# Mutating a minibinder against immunity protein Imm1

The target is immunity protein Imm1.

Target sequence: MGSIEYRDALKAVLDAESQTLTARLSVLHSAAAVGADGVLIEVFVDQDAEGPFGVWARFEGADAFSLDRQLGDDRELFAVIWGEEGWEPAVPSRPSDWSRAHLADVIVEVVAEWINPLIPPGSPDLRWEVGTSDGARDPIRVGPHDD

Starting binder sequence: SHPSKSVQRKLMKLWVKAHDIKHEALDILKGDSEEKKKEAIQIYLKSKDIYEKSYELVKSTPSKPESQKKLDKILDVQLKAINELADKIEELGQ

The two are predicted to dock like this:
Amino acid sequence: MGSIEYRDALKAVLDAESQTLTARLSVLHSAAAVGADGVLIEVFVDQDAEGPFGVWARFEGADAFSLDRQLGDDRELFAVIWGEEGWEPAVPSRPSDWSRAHLADVIVEVVAEWINPLIPPGSPDLRWEVGTSDGARDPIRVGPHDD
Amino acid sequence: SHPSKSVQRKLMKLWVKAHDIKHEALDILKGDSEEKKKEAIQIYLKSKDIYEKSYELVKSTPSKPESQKKLDKILDVQLKAINELADKIEELGQ
Repeated sequence: MGSIEYRDALKAVLDAESQTLTARLSVLHSAAAVGADGVLIEVFVDQDAEGPFGVWARFEGADAFSLDRQLGDDRELFAVIWGEEGWEPAVPSRPSDWSRAHLADVIVEVVAEWINPLIPPGSPDLRWEVGTSDGARDPIRVGPHDD
Repeated sequence: SHPSKSVQRKLMKLWVKAHDIKHEALDILKGDSEEKKKEAIQIYLKSKDIYEKSYELVKSTPSKPESQKKLDKILDVQLKAINELADKIEELGQ
């Protein structure tokens, strides 16, 4: 599978989850607006790098760790479960010529594209970013902002 | 059979929790004082305990041979994280 085909397939899977995502982003926005400098959305790529990944938020700022504990599992934005008939949802497999690091980079880019238009407006000082859980790349700034 | 959906969800939640707690310890260590080192040690111990719970959950999970390769990979990563945290805790206590 080529890069464009992978990205389109993954985006289609993510788009089916947009209503759930929008609800979760609203919860994160409300909590962050009163107690955080930013929200870092982290992609957790499974260690075997076959395709599945998780997406979780954590807060940034002086009270960030308290907010993380308060929100707990409400910070989960996307999950893949290995069900009886395959992955749920059925995300595309890693192309065989991609490293785990390249897979993570592409997933971060597609997740950022997915999340960007869904970030709630109204907190101009709140920074939203998408990155990898291991910090191996610079995060992508998302949501309404001046470049 | 694959691990149950409940076990898979628990493993992800434990990973995220240990990850977040490790970041909290790293942030505290920016203060670079004996008080901050003592505080960071306690937080690293919490992260290590979570990785140990996750390791035991994986070890106790029945699996088919096709799932076992994935679980073995998870065990290796968790054991490495446990050992790295133990080393960091010992270093800070000196």

Every structure and effect on binding described here is a computed prediction, not a measurement.

## R9W/K70M/V77L

Binder R9 forms a salt bridge with target E76, binder K70 pairs with target D46 and D48, and binder V77 touches target Q47. Does R9W/K70M/V77L improve binding?

No, the prediction is a large regression, and the starting design remains the parent sequence. The new hydrophobic side chains still touch the target but cannot form salt bridges, which probably matters on this acidic surface.

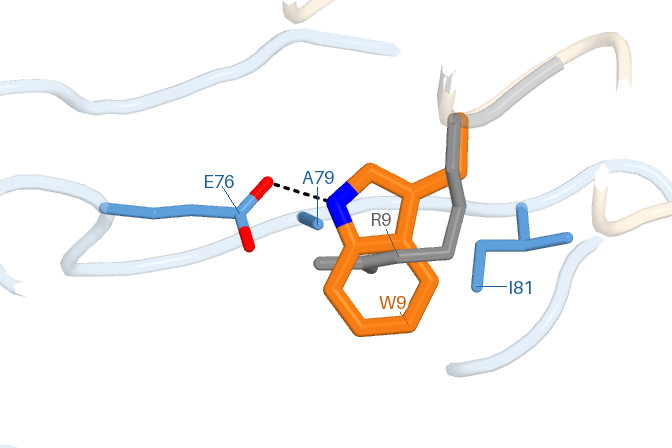
R9W beside target E76, A79 and I81, with the old side chain gray, the new one orange and target residues blue. The close-ups each come from a single predicted structure, whose polar contacts are dashed; the text counts only contacts that most of the models share.

## W15R/E24Q/K70R/E84K

Binder W15 rests on target F44 and Q47. Binder E24 pairs with target R69, binder K70 with target D46 and D48, and binder E84 has no stable contact. Does this mutant compromise binding?

It doesn't; predicted binding strengthens, and it becomes the parent sequence. R15 keeps the packing and adds a hydrogen bond to the backbone of target V45, despite target R100 nearby. That bond may outweigh the salt bridges lost to target R69 and D46, although no mutation is tested alone.

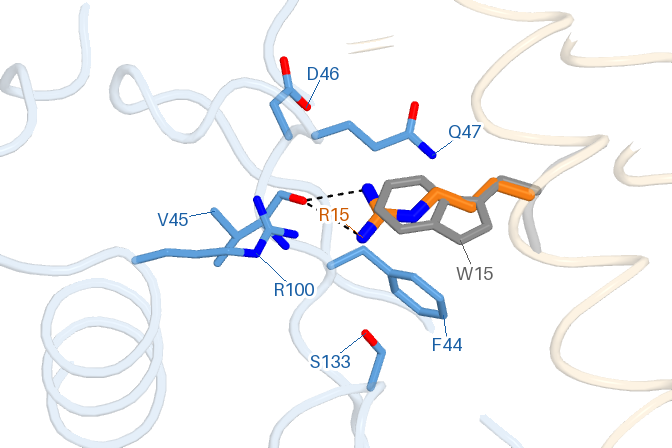
W15R among target F44, V45, Q47 and R100.

## R15H/V16I

Binder R15 bonds to the backbone of target V45, while binder V16 sits against target F44 and W56. Does R15H/V16I make a weaker binder?

Yes, a weaker one in the model. I16 keeps both aromatic neighbours, but H15 retains only target F44. Histidine is probably too short to reach the backbone as arginine does.

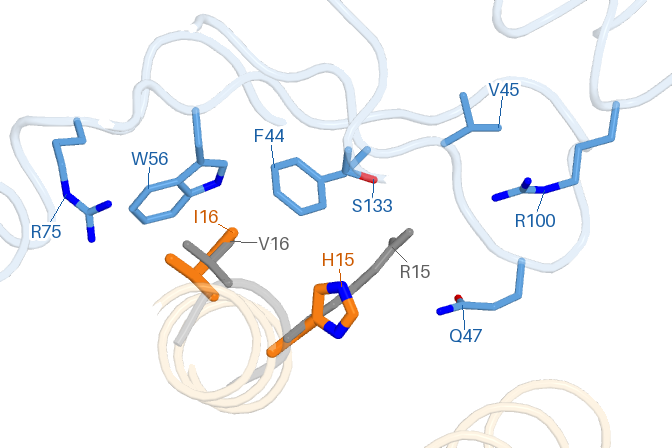
R15H/V16I near target F44, V45, Q47 and W56.

## V16L/I74N

Binder V16 contacts target F44 and W56, and binder I74 contacts target Q47. Would swapping the parent sequence for V16L/I74N improve the design?

No, a major setback is predicted. L16 trades target F44 for R75, and N74 loses contact. Binder M12 also leaves target F44 and binder R15 loses its backbone bond, suggesting that leucine crowds a snug patch.

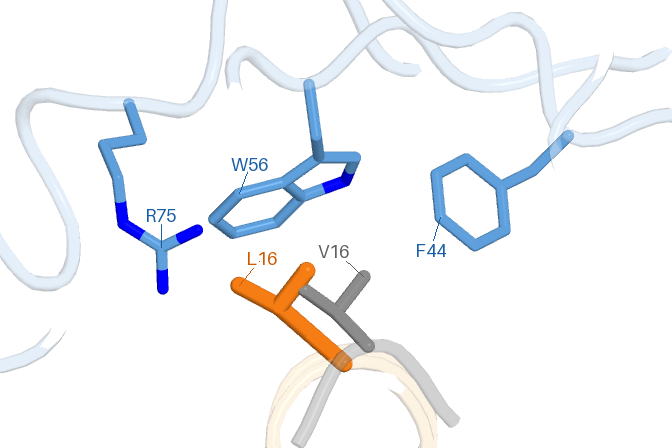
V16L with target F44, W56 and R75.

## R70P/I74R/Q78E

Binder R70 pairs with target D48 and leans on target W82; binder I74 and Q78 meet target Q47, the latter with a hydrogen bond. Is this mutant an improvement?

No, it is a predicted regression. P70 merely touches target D48, and R74 and E78 make no lasting contact. Besides removing a salt bridge, proline may distort the binder's third helix.

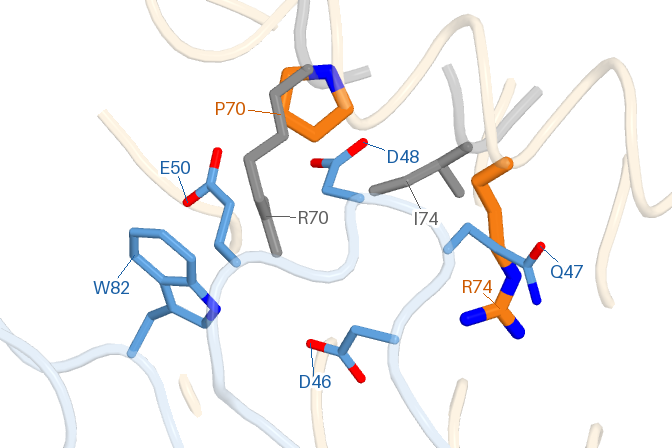
R70P/I74R near target Q47, D48 and W82.

## R70K/Q78E

Binder R70 again starts out paired with target D48, and binder Q78 bonded to target Q47. Does R70K/Q78E compromise binding?

No, modelled binding is stronger, and both mutations carry forward. The restored K70 bridges target D46 and D48, and binder K73 reaches target Q47 as E78 lets go. Lysine may suit this acidic pair better. Since Q78E is tolerated here, the previous loss more likely came from R70P or I74R.

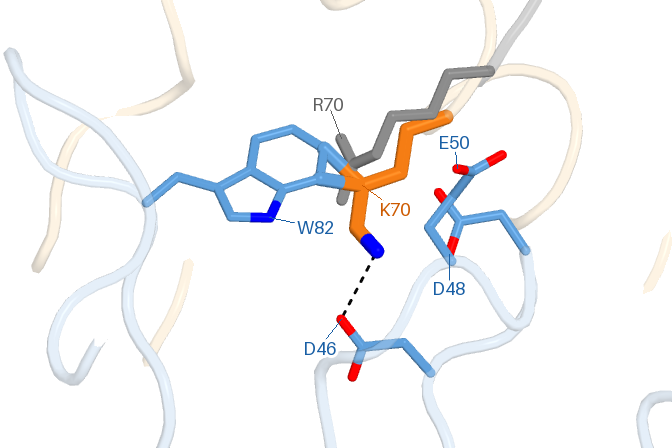
R70K beside target D46, D48, E50 and W82.

## H2F/R9I/D20Y/V77Q

Binder H2 and V77 touch target W82 and Q47 respectively, binder R9 grazes target I81, and binder D20 pairs with target R75. Does this mutant bind more weakly?

Yes, far more weakly, by prediction. Y20 lies against target F65 and bonds to its backbone, but the salt bridge is gone. The other mutated positions keep similar partners, making that lost bridge a plausible cause.

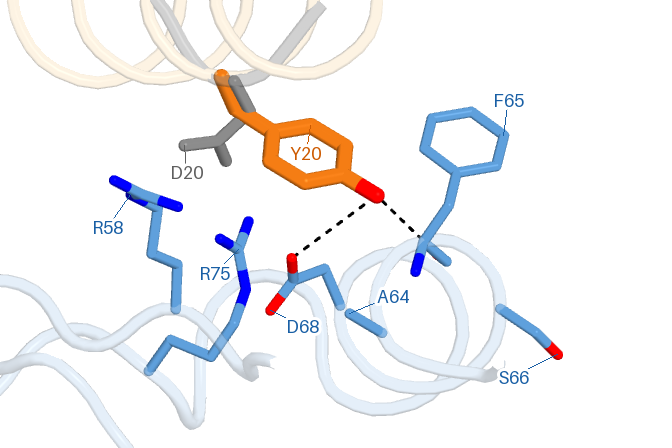
D20Y among target F65, D68 and R75.

## R15H/H19D/K70I/K73R

Binder R15 and H19 hydrogen-bond to target V45 and E42 respectively, while binder K70 and K73 both meet target D48. Would this mutant improve on the parent sequence?

No, it is a large computed setback. H15 disengages and I70 forms no salt bridges. D19 pairs with target R58 but puts a negative charge beside target E42. These costs apparently outweigh R73's new bridges to target D48 and E50.

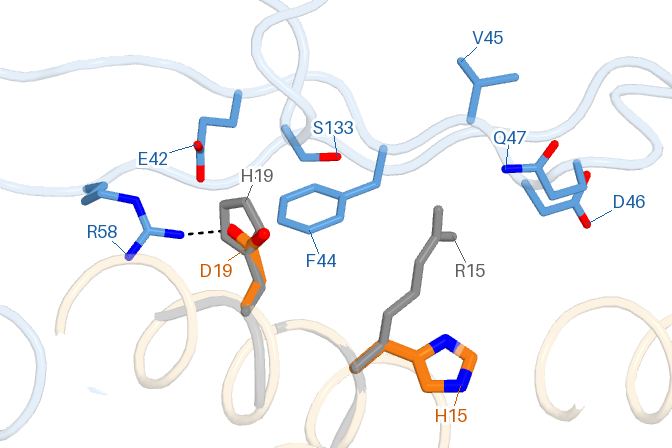
H19D/R15H near target E42, F44, V45 and R58.

## R9E/K13P/R15M/D20E

Binder R9 brushes target I81, binder K13 and D20 pair with target D73 and R75 respectively, and binder R15 bonds to target V45. Does this mutant improve binding?

No, predicted binding regresses sharply. E20 keeps its salt bridge, but P13 loses contact, M15 only skims the target, and the binder shifts position. Proline may disrupt the first helix, which supplies much of the interface.

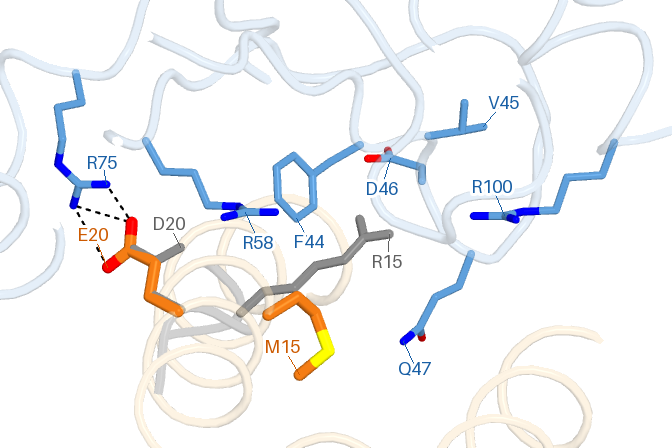
R15M/D20E with target F44, V45, Q47 and R75.

## M12I/K13L/R15Q/V16Q

Binder M12, R15 and V16 all touch target F44, and binder K13 pairs with target D73. Does mutating them together compromise binding?

Yes, severely in the model. I12, L13 and Q16 touch only target W56, and Q15 finds no regular partner. Uncovering target F44 and losing the salt bridge probably both contribute.

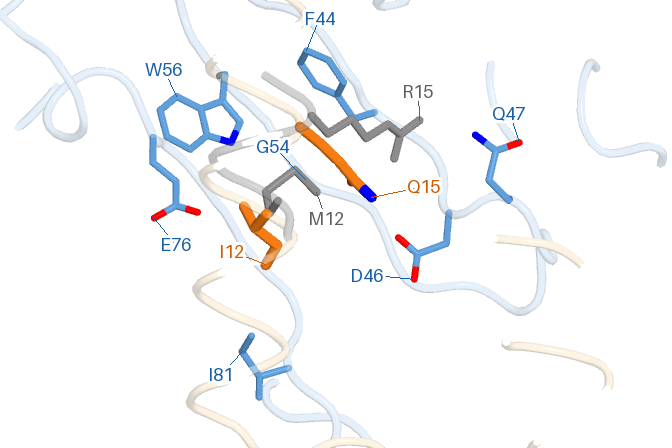
M12I/R15Q near target F44, Q47 and W56.

## R9H/V16S/K73T

Binder R9 grazes target I81, binder V16 spans target F44 and W56, and binder K73 touches target Q47 and D48. Is this mutant a weaker binder?

Yes, it is predicted to be much weaker. S16 loses target F44, binder M12 slides toward target A79 and I81, and binder R15 loses its backbone bond. Serine seems too small and polar for the aromatic patch.

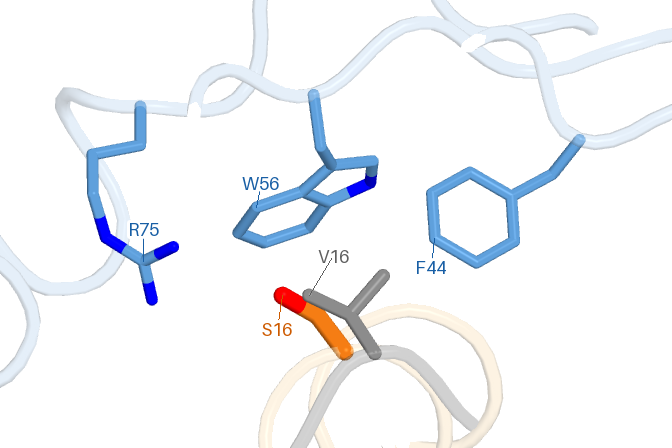
V16S beside target F44, W56 and R75.

## R9I/V16T

Binder R9 lies lightly on target I81, and binder V16 nestles against target F44 and W56. Would switching to R9I/V16T improve the design?

No, the expected setback is large. I9 still grazes target I81, but T16 loses target F44 and binder M12 leaves both rings. Threonine has nearly valine's shape, so its hydroxyl may be the problem, although R9I could contribute.

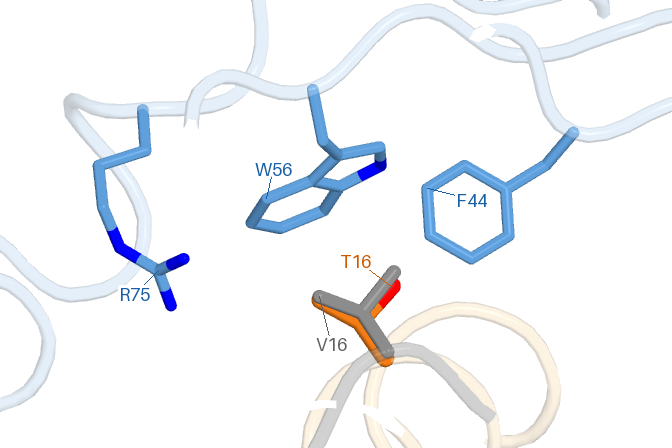
V16T beside target F44, W56 and R75.

## P3A/R9H/D20N

Binder P3 has no stable contact, binder R9 brushes target I81, and binder D20 pairs with target R75 near acidic target E42 and D68. Is P3A/R9H/D20N an improvement?

No, a steep regression is predicted. H9 bonds to target E76, but N20 makes only glancing contacts, suggesting that aspartate's charge helps despite its acidic neighbours. Binder H2, K5 and Q8 also lose contacts, perhaps because P3A loosens the N-terminus.

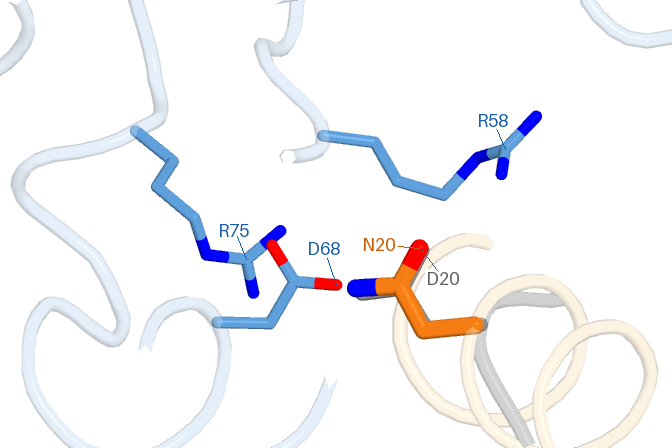
D20N among target R58, D68 and R75.

## K38R/E52D/N83D

Binder K38 and E52, in the second helix, and N83, in the third, have no persistent target contacts. Does this mutant compromise binding?

It doesn't; computed binding strengthens, and this becomes the parent sequence. The backbone of D83 bonds to target R69, and binder H23 and Y51 gain hydrogen bonds to target R58 and Q47, though binder K70 loses its bridge to target D46. The added negative charge may draw the third helix toward target R69. The contacts show no direct role for the other mutations.

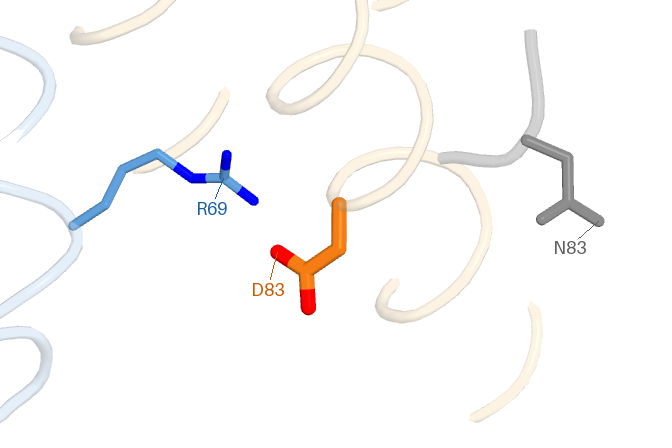
N83D beside target R69, with the old binder overlaid on the new pose.

## H2F/I21L/Y55H

Binder H2, I21 and Y55 rest on target W82, F65 and Q47 respectively. Does H2F/I21L/Y55H make a weaker binder?

Yes, a far weaker one by prediction. F2 keeps target W82, but L21 and H55 lose their partners. The binder shifts, parting its V16 from target F44, so these outlying contacts may help hold the central ones in place.

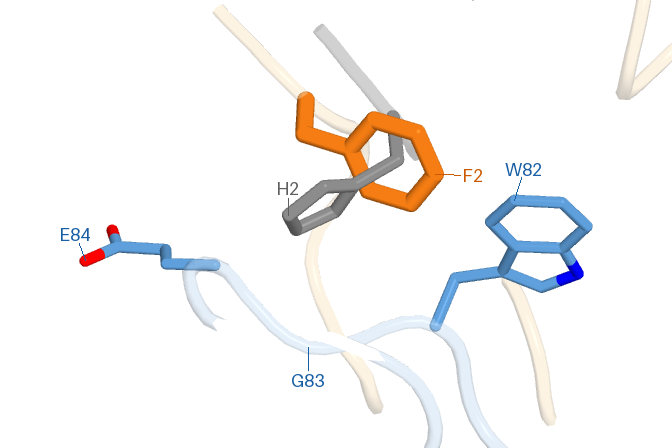
H2F near target W82, G83 and E84.

## H19E/I89R/E90R

Binder H19 bonds to target E42, binder I89 touches target F65, and binder E90 bonds to target S66 and pairs with target R69. Would adopting this mutant improve the design?

No, it is a predicted setback. E19 loses target E42, R89 loses contact, and R90 keeps only target F65. Charge mismatch is a likely reason, since E19 and R90 now share the charge of their former partners, target E42 and R69.

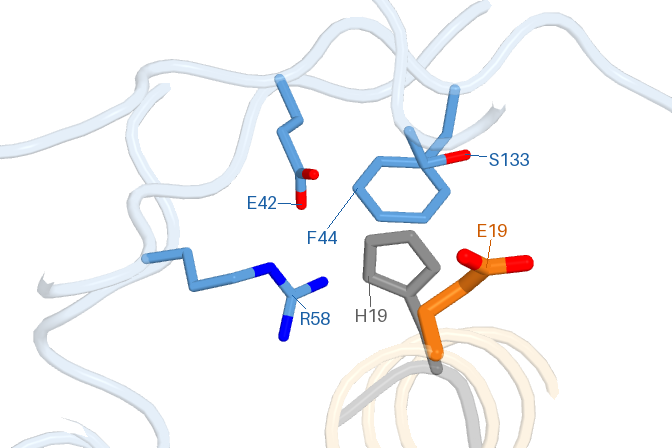
H19E among target E42, F44, R58 and S133.

## D87E/E90G

Binder D87 and E90 both form salt bridges with target R69. Does D87E/E90G improve binding?

No; predicted binding is about the same, and the parent sequence stays. E87 only grazes target R69, and G90 target F65. These salt bridges seem dispensable, though the contacts do not explain why.

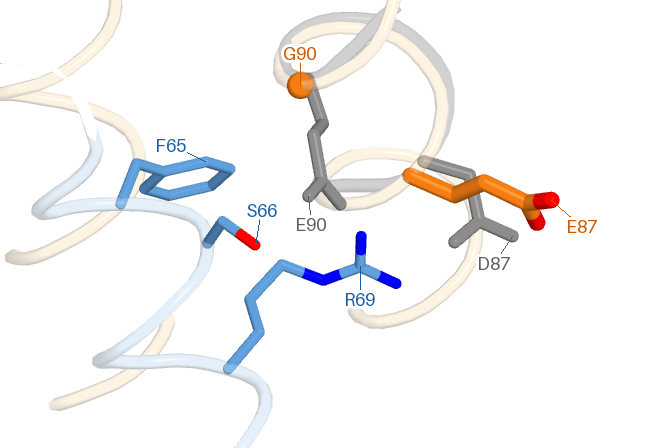
D87E/E90G near target F65, S66 and R69.

## W15R/E24Q/K38R/E52D/Q78E/N83D/E84K

The best design overall carries these mutations, with position 70 back to lysine. It is predicted to bind far better than the start, with a confidently modelled interface.

Final binder sequence: SHPSKSVQRKLMKLRVKAHDIKHQALDILKGDSEEKKREAIQIYLKSKDIYDKSYELVKSTPSKPESQKKLDKILDVELKAIDKLADKIEELGQ

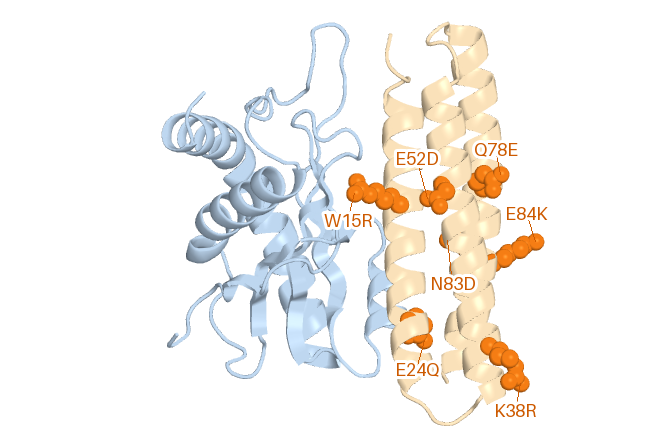
The final complex, with the target pale blue, the binder pale orange and side chains that differ from the start as orange spheres.

## What Imm1 wants from a binder

Because mutations come in groups, preferences at single positions are inferences. The predictions favor a first helix that covers target F44 and W56 with hydrophobic side chains: methionine at binder position 12 and compact valine at 16.

Around this core, they favor matched polar partners: binder R15 for the backbone of target V45, binder H19 for target E42, binder K13 for target D73 and binder D20 for target R75. Further out, binder H2, K5 and Q8 cover target I81 and W82, binder I21 meets target F65, and binder Y51 and Y55 meet target Q47. The third helix approaches target R69 around binder D83, while binder positions 87 and 90 tolerate some change.

The predictions disfavor larger or polar residues at binder position 16, shorter ones at 15, acids at 19, neutral residues at 20 or 70, and proline within the contacting helices.